# Talking Through a Binder for a MafI Family Immunity Protein

Let us start with a tyrosine. It stands on the target's surface beside a run of acidic residues, offering a broad aromatic face with negative charge close by. Any binder that settles here has to deal with both.

The target is a MafI family immunity protein from Cyanophyceae, and the sequence shown may be only one domain of it. The binder is a 93-residue minibinder whose two helices do the work.

Target sequence: MIDSKSVVDALNSALLSVCESLTESQIATIKEYIYVGEWGLALETLCSFLYEEDVNISHKSYKLIEQAGERLTIDNNTWKILESQIKV

Starting binder sequence: ERKKEDKKEDDEFTKEEEKIRKEYHRKKAKELREAVKEIIEEIAKEGEDGKEDEEEVKEKLHEEVDELRKELNEEFEEFIAKYAKEIEKEEKD

The predicted pose of the binder on its target:
Amino acid sequence: MIDSKSVVDALNSALLSVCESLTESQIATIKEYIYVGEWGLALETLCSFLYEEDVNISHKSYKLIEQAGERLTIDNNTWKILESQIKV
Amino acid sequence: ERKKEDKKEDDEFTKEEEKIRKEYHRKKAKELREAVKEIIEEIAKEGEDGKEDEEEVKEKLHEEVDELRKELNEEFEEFIAKYAKEIEKEEKD
Repeated sequence: MIDSKSVVDALNSALLSVCESLTESQIATIKEYIYVGEWGLALETLCSFLYEEDVNISHKSYKLIEQAGERLTIDNNTWKILESQIKV
Repeated sequence: ERKKEDKKEDDEFTKEEEKIRKEYHRKKAKELREAVKEIIEEIAKEGEDGKEDEEEVKEKLHEEVDELRKELNEEFEEFIAKYAKEIEKEEKD
């Protein structure tokens, strides 16, 4: 049902679009989760870092995150907390 | 005193709720990351000796992570519900 390559590509695209706003430790954590196959955790953790650090993200970055979450079929509240942090 | 705009009071309440949600989310997300770090370290040890069991270990990791995420979400929603009840109590009179 879930295509692992498609999901990993989506997660990497989302991460790359916002990685300038993250520390190297945060990026390494997300990459480790992707590597071990915890893709839902990887996206949740990415969103948590952006949320906790009050990072403002572009609309494009939000859409990449949303697309990854939709492919993972996880609860959309995982990334919808970032709606208030989309750049105007 | 005159009744003010209910919409503005609702907006201020929503902002306070978001702040509390963020603080609680940060605490629970940190606990999750620390627990996952320990699980991943255990898997790395097993991967060095038991490559044939790697998929079983990854499945165990996934189950433990999923259970922990569900538990934290339930605790988060319970906390928010208790907060809402306490606010209703304080508006007595």

Structures and outcomes alike are computed, not measured: what each sequence change does is inferred from how a structure prediction model rates the interface. Whether any of these designs really binds is unknown.

That tyrosine is the target's Tyr51. In the starting model, the binder's Lys22 lies against it and forms a salt bridge with target Asp54. Further along helix 1, His25, Arg26, Leu32, Arg33, Val36 and Ile40 line the interface. Helix 2 adds Leu61, His62 and Val65 around target Val36 and Glu38, and Arg69 pairs with target Glu44. This starting design is our first incumbent.

## Trial 1: position 75

With Glu75Lys on helix 2, the predicted affinity of the binder for the target falls. Glu75 has no steady contact with the target, and the model with Lys75 gives no pose we can trust. The contacts therefore don't explain the drop. The incumbent stays.

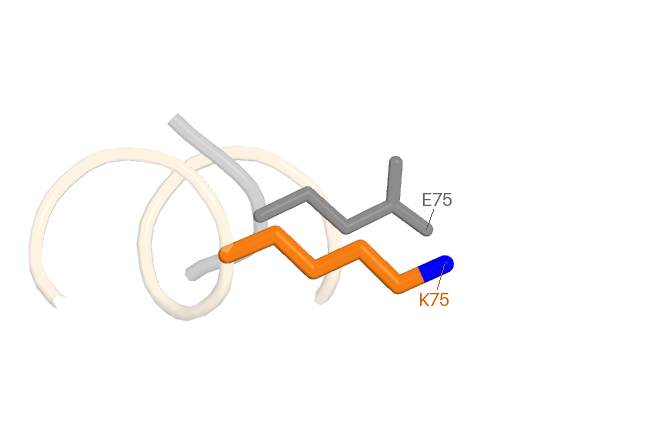
Close-up of Glu75Lys, with the old side chain in gray and the new one in orange; target residues would be blue, but none is close enough to be drawn. Only one of the repeated predictions is pictured each time, with dashes for its possible hydrogen bonds; some don't hold up in repeat predictions, and the text doesn't count them.

## Trial 2: positions 18, 44, 52 and 73

When you put Glu18Asp, Ala44Arg, Glu52Leu and Asn73Arg into the binder together, predicted affinity for the target rises. Yet none of the four new side chains makes a steady contact. Residue 18 only grazes target Tyr51, before and after. The visible gain is elsewhere: the binder's Arg69 now also rests on target Leu41. We can't say which substitution deserves the credit. All four are carried forward in the new incumbent.

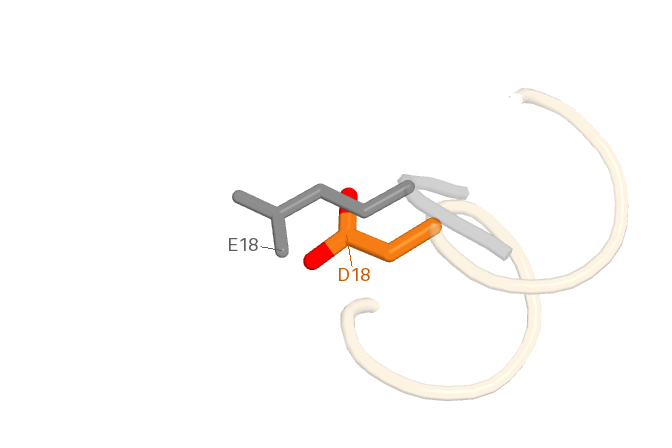
Close-up of Glu18Asp, with no target residue near enough to be drawn.

## Trial 3: positions 11, 33, 69 and 83

For binding to the target, the set Asp11Glu, Arg33Met, Arg69Lys and Tyr83Arg is predicted to be harmful. Arg33, on helix 1, lies on target Phe49 and pairs with target Glu52. Met33 keeps the phenylalanine and reaches Thr29, but it has no charge to offer the acid. On helix 2, Lys69 keeps the salt bridge with target Glu44 and loses contact with Gly40 and Leu41. Positions 11 and 83 touch nothing steadily. The lost charge pairing may contribute, but the set can't be untangled. The incumbent stays.

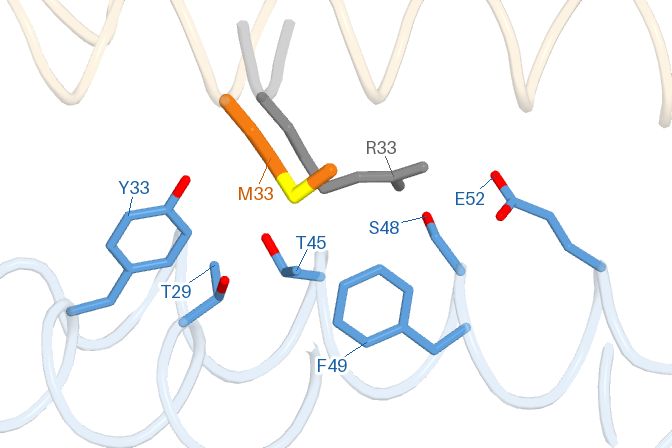
Close-up of Arg33Met, with target residues Thr29, Tyr33, Thr45, Ser48, Phe49 and Glu52.

## Trial 4: positions 44 and 92

The Arg44Met, Lys92Leu variant of the binder is predicted to engage the target more strongly than the incumbent does. Arg44, near the end of helix 1, had no steady partner; Met44 settles against target Val36. A greasy side chain beside a valine is a plausible reason for the gain. Leu92 touches nothing steadily, though its share is untested. Both substitutions are carried forward.

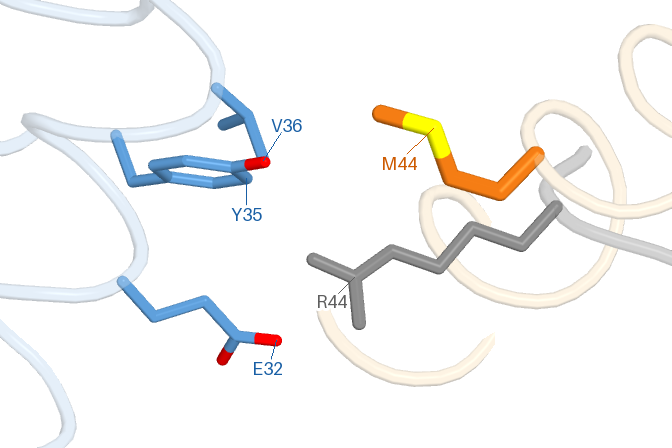
Close-up of Arg44Met, with target residues Glu32, Tyr35 and Val36.

## Trial 5: positions 33, 36, 69 and 89

With Arg33Met, Val36Ala, Arg69Lys and Lys89Glu, the predicted affinity of the binder for the target falls sharply. The old contacts are clear: Arg33 with target Phe49 and Glu52, Val36 with Tyr33 and Leu41, Arg69 with Leu41 and Glu44. The new model offers no reliable pose, so we can't read what replaces them. Three contact positions change at once, and no single one can be blamed. The incumbent stays.

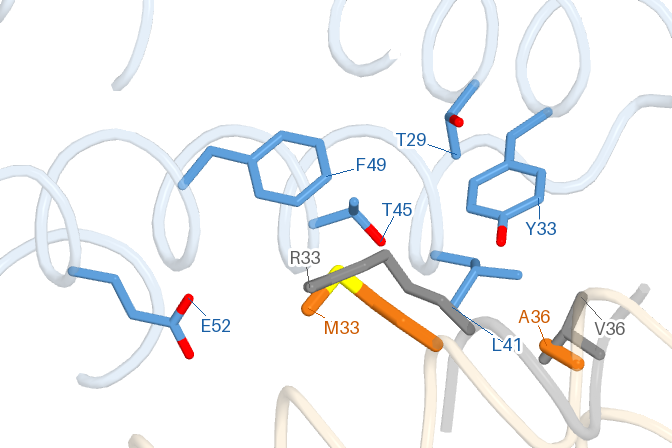
Close-up of Arg33Met and Val36Ala, with target residues Thr29, Tyr33, Leu41, Thr45, Phe49 and Glu52.

## Trial 6: positions 22, 32, 61 and 62

When you put Lys22Phe, Leu32Val, Leu61Tyr and His62Arg into the binder, predicted affinity for the target falls sharply. Lys22 holds Tyr51 and Asp54 of the target; Leu32 covers Leu41; Leu61 and His62 sit around Val36 and Glu38. Phenylalanine has no charge for Asp54, which may be part of the trouble. With four contact positions altered and no dependable pose, that is as far as we can go. The incumbent stays.

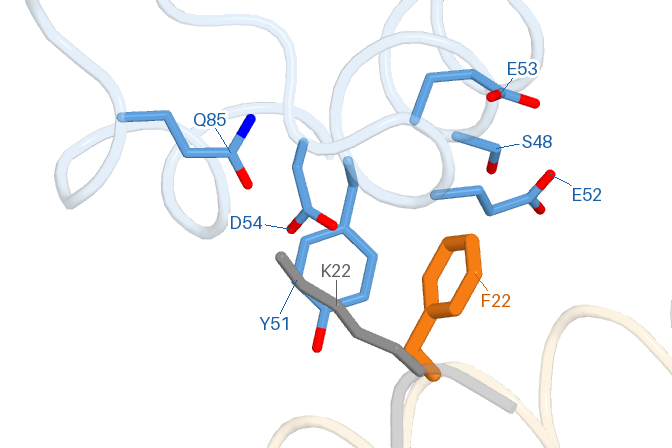
Close-up of Lys22Phe, laid onto the earlier design's pose, with target residues Ser48, Tyr51, Glu52, Glu53, Asp54 and Gln85.

## Trial 7: positions 36 and 69

For binding to the target, Val36Tyr with Arg69Tyr is predicted to be badly harmful. Val36 nestles against target Tyr33 and Leu41, while Arg69 covers Leu41 and pairs with Glu44. Tyrosine is much bulkier than valine and, unlike arginine, carries no positive charge, so either change could plausibly hurt. No trustworthy pose emerges to tell them apart. The incumbent stays.

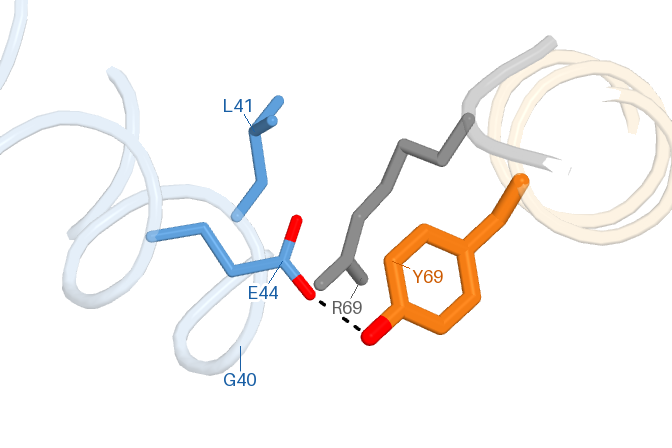
Close-up of Arg69Tyr, with target residues Gly40, Leu41 and Glu44.

## Trial 8: positions 66 and 76

The Asp66Glu, Phe76Tyr variant of the binder is predicted to engage the target more strongly than the incumbent does. The contacts don't say why. Residue 66 is an acid near target Glu38 both before and after, and position 76 has no steady contact either way. The binder's Glu77 even ends up near target Asp75, acid beside acid. Both substitutions are carried forward, with the reason left open.

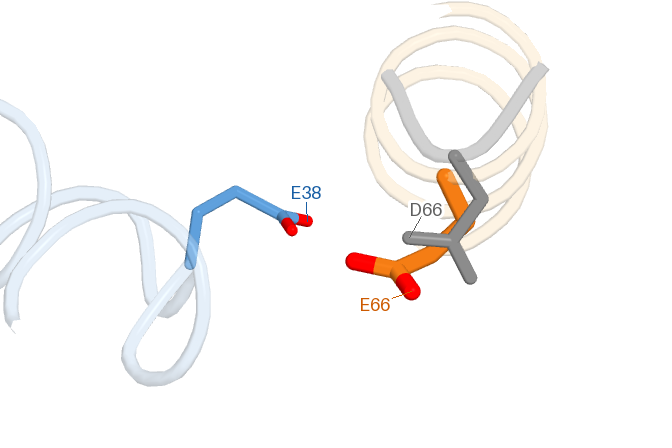
Close-up of Asp66Glu, with target residue Glu38.

## Trial 9: positions 22, 26, 36 and 69

With Lys22Glu, Arg26Lys, Val36Ala and Arg69Lys, the predicted affinity of the binder for the target falls sharply. Lys22 serves target Tyr51 and Asp54, and Arg26 lies on Glu52 with a hydrogen bond to its backbone. Glu22 would put negative charge where the target is already negative, a likely source of harm. Still, four contact positions move together and the new pose is unreliable. The incumbent stays.

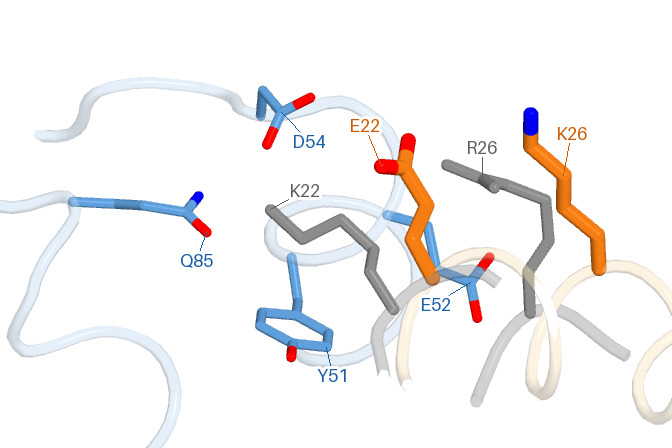
Close-up of Lys22Glu and Arg26Lys, laid onto the earlier design's pose, with target residues Tyr51, Glu52, Asp54 and Gln85.

## Trial 10: position 25

When you put His25Ser into the binder, predicted affinity for the target falls sharply. This one stands alone, so the result belongs to position 25. His25, on helix 1, rests on target Ser48, Tyr51 and Glu52 and hydrogen-bonds to Glu52. Ser25 makes no steady contact. Serine is probably too small to cover what the aromatic ring covered. The incumbent stays.

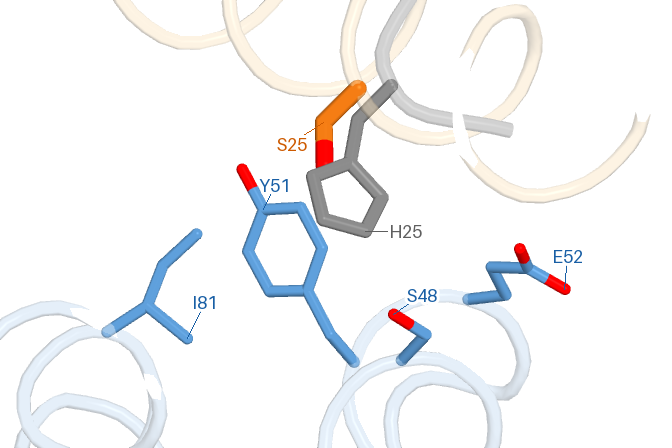
Close-up of His25Ser, with target residues Ser48, Tyr51, Glu52 and Ile81.

## Trial 11: position 29

For binding to the target, Ala29Glu is predicted to be inconsequential. Ala29, on helix 1, only grazes target Ser48 and Glu52. Glu29 reaches further, lying against Glu44 and Ser48, but it brings a negative charge close to Glu44. Added contact and added repulsion may roughly cancel. With no gain to show, the incumbent stays.

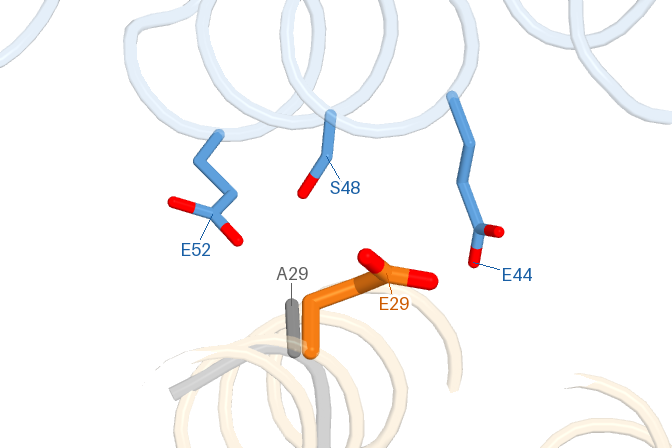
Close-up of Ala29Glu, with target residues Glu44, Ser48 and Glu52.

## Trial 12: positions 22, 29, 40 and 61

The Lys22Ile, Ala29Arg, Ile40Ala, Leu61Glu variant of the binder is predicted to engage the target far less strongly than the incumbent does. Lys22 loses its charge opposite target Asp54. Ile40, which covers Tyr33, shrinks; Leu61, which covers Val36 and Glu38, becomes an acid facing an acid. Each could plausibly hurt, but without a credible pose the shares stay unknown. The incumbent stays.

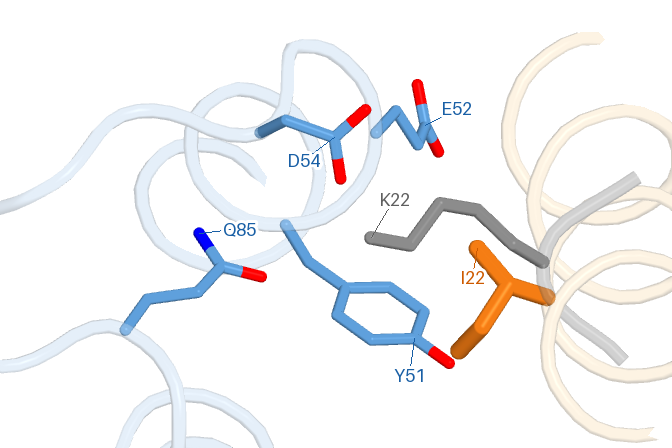
Close-up of Lys22Ile, laid onto the earlier design's pose, with target residues Tyr51, Glu52, Asp54 and Gln85.

## Trial 13: positions 33 and 82

With Arg33Met and Lys82Ala, the predicted affinity of the binder for the target falls. Met33 still lies on target Phe49, but the salt bridge with Glu52 is gone. Residue 82 has no steady contact before or after. That points towards the lost charge at position 33, without proving it. The incumbent stays.

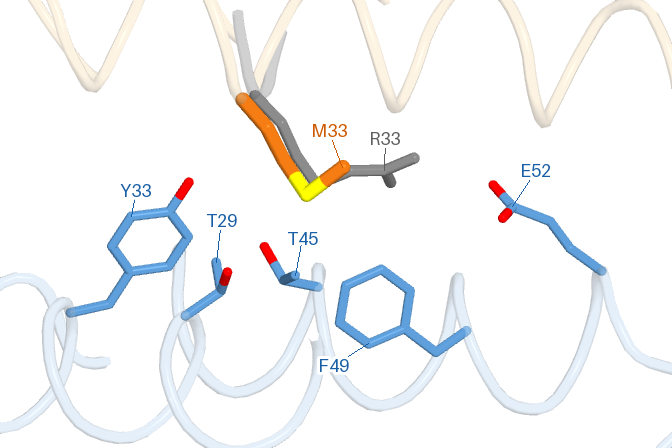
Close-up of Arg33Met, with target residues Thr29, Tyr33, Thr45, Phe49 and Glu52.

## Trial 14: positions 33 and 47

When you put Arg33Met and Gly47Phe into the binder, predicted affinity for the target falls. Again Met33 keeps Phe49 and gives up Glu52. Phe47 finds no steady place on the target, and the binder's Met44 lets go of target Val36. The missing charge is again a fair suspect, but Gly47Phe may share the blame. The incumbent stays.

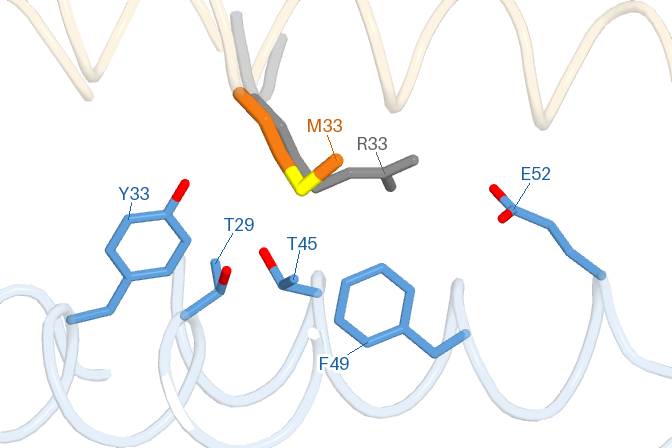
Close-up of Arg33Met in the variant that also carries Gly47Phe, with target residues Thr29, Tyr33, Thr45, Phe49 and Glu52.

## Trial 15: position 22

For binding to the target, Lys22Phe is predicted to be badly harmful. Now position 22 is tested alone. Lys22 hydrogen-bonds to the backbone of target Tyr51, lies across Tyr51 and Glu52, and pairs with Asp54. Phenylalanine could offer a ring to the tyrosine but no charge to the acid, and that is the likely cost. The modelled pose is no longer dependable. The incumbent stays.

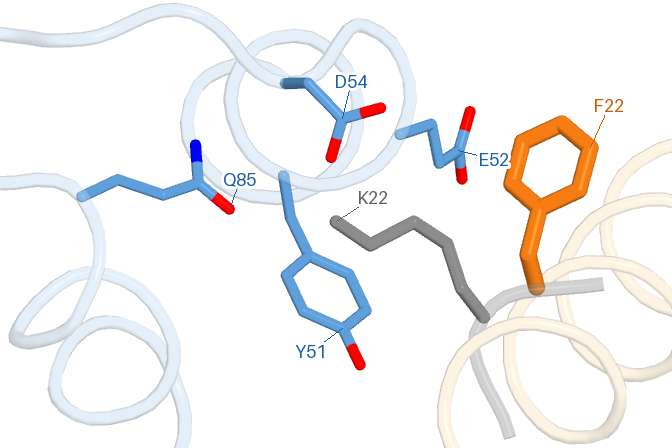
Close-up of Lys22Phe, laid onto the earlier design's pose, with target residues Tyr51, Glu52, Asp54 and Gln85.

## Trial 16: positions 25 and 33

The His25Ser, Arg33Met variant of the binder is predicted to engage the target far less strongly than the incumbent does. Ser25 keeps only Tyr51 of the target, losing Ser48 and Glu52, and Met33 keeps only Phe49. Lys22 also loses its hydrogen bond to the Tyr51 backbone. Since His25Ser alone already brought a large predicted drop, the small serine probably matters here too. The incumbent stays.

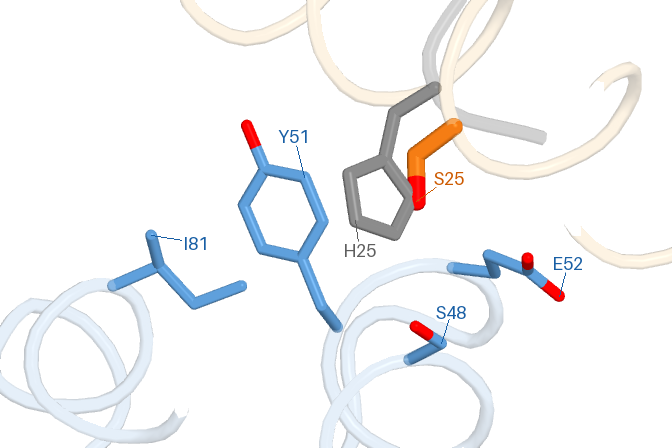
Close-up of His25Ser, with target residues Ser48, Tyr51, Glu52 and Ile81.

## Trial 17: positions 69 and 73

With Arg69Lys and Arg73Gln, the predicted affinity of the binder for the target falls. Lys69 holds its salt bridge with target Glu44 but leaves Gly40 and Leu41. Arg73, one helical turn on, also pairs with Glu44 and hydrogen-bonds to Thr78; Gln73 keeps neither. Losing a positive charge near Glu44 is a plausible cause, though the two substitutions aren't separated. The incumbent stays.

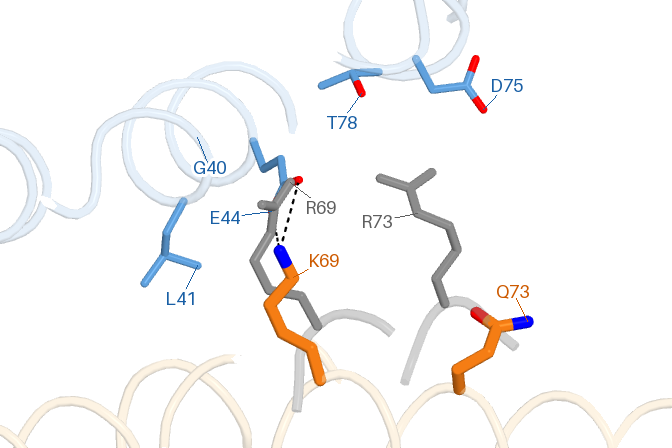
Close-up of Arg69Lys and Arg73Gln, with target residues Gly40, Leu41, Glu44, Asp75 and Thr78.

## Trial 18: position 26

When you put Arg26Trp into the binder, predicted affinity for the target falls sharply. Arg26 lies along target Glu52 and hydrogen-bonds to its backbone. Tryptophan is large and uncharged, a poor match for an acid, which may be why the model loses a dependable pose. The incumbent stays.

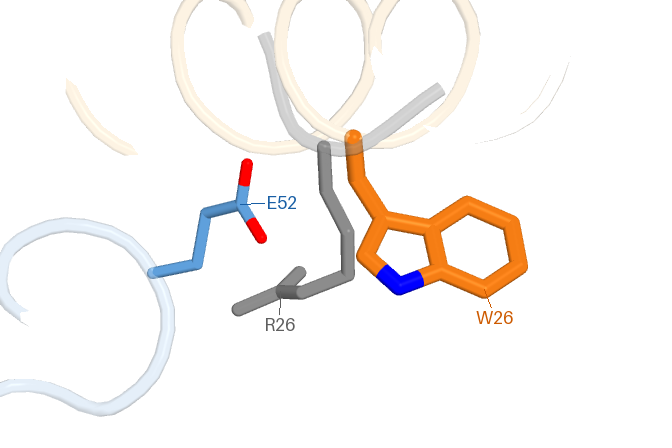
Close-up of Arg26Trp, laid onto the earlier design's pose, with target residue Glu52.

## Trial 19: position 36

For binding to the target, Val36Ala is predicted to be beneficial. Val36 sits against target Tyr33 and Leu41; Ala36 merely grazes them. The direct contacts alone would not forecast a gain. Nearby, the binder's Leu32 now also meets target Glu44, so the smaller side chain may let its neighbors settle better. The substitution is carried forward.

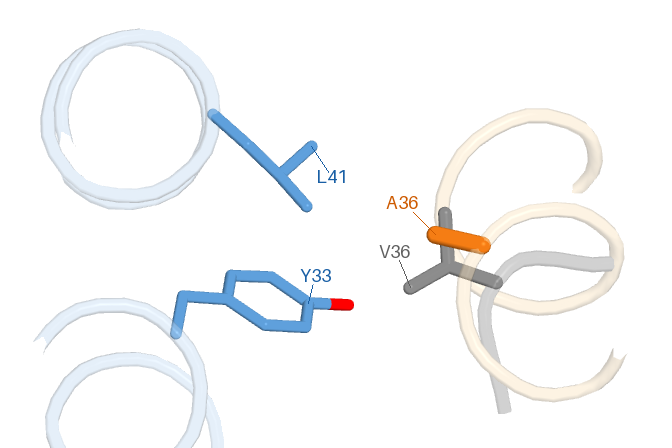
Close-up of Val36Ala, with target residues Tyr33 and Leu41.

## The final design

The last incumbent is the overall best, and its predicted affinity is far above that of the starting design. It carries Glu18Asp, Val36Ala, Ala44Met, Glu52Leu, Asp66Glu, Asn73Arg, Phe76Tyr and Lys92Leu.

Final binder sequence: ERKKEDKKEDDEFTKEEDKIRKEYHRKKAKELREAAKEIIEEIMKEGEDGKLDEEEVKEKLHEEVEELRKELREEYEEFIAKYAKEIEKEELD

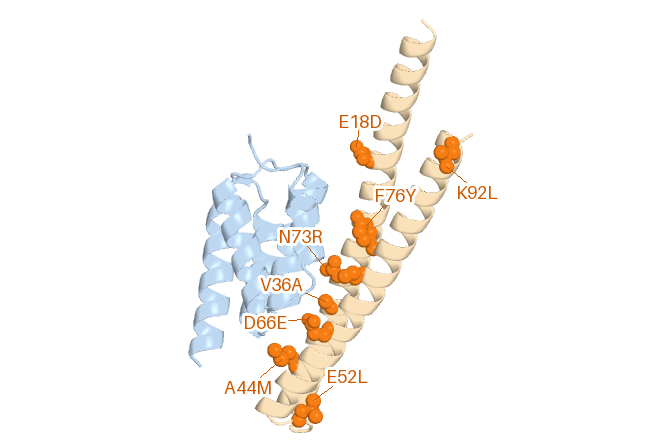
The whole final complex, target in pale blue and binder in pale orange, with the side chains that differ from the start shown as orange spheres.

## What this target wants from a binder

The predictions favor a positive, hydrogen-bonding side chain at binder position 22, facing target Tyr51 and Asp54. Lysine does this; phenylalanine alone costs a great deal, and glutamate and isoleucine appear only in sets that fail. Position 25 favors histidine over serine, and position 26 favors arginine over tryptophan beside target Glu52.

At position 33, arginine looks better than methionine. Every set containing that swap is predicted to do worse, but it is never tried alone. Arginines at 69 and 73 suit target Glu44, again with the evidence coming from combined changes.

The greasy patch around target Tyr33, Val36 and Leu41 wants hydrophobic side chains of fitting size: leucine at 32 and 61, isoleucine at 40, probably methionine at 44. At 36, small alanine is favored over valine, so more contact isn't always better.

What to avoid, then, is swapping out the positive charges that face the target's acids, or shrinking His25. And keep some humility: several predicted gains come from residues that never steadily touch the target, and the contacts don't tell us why.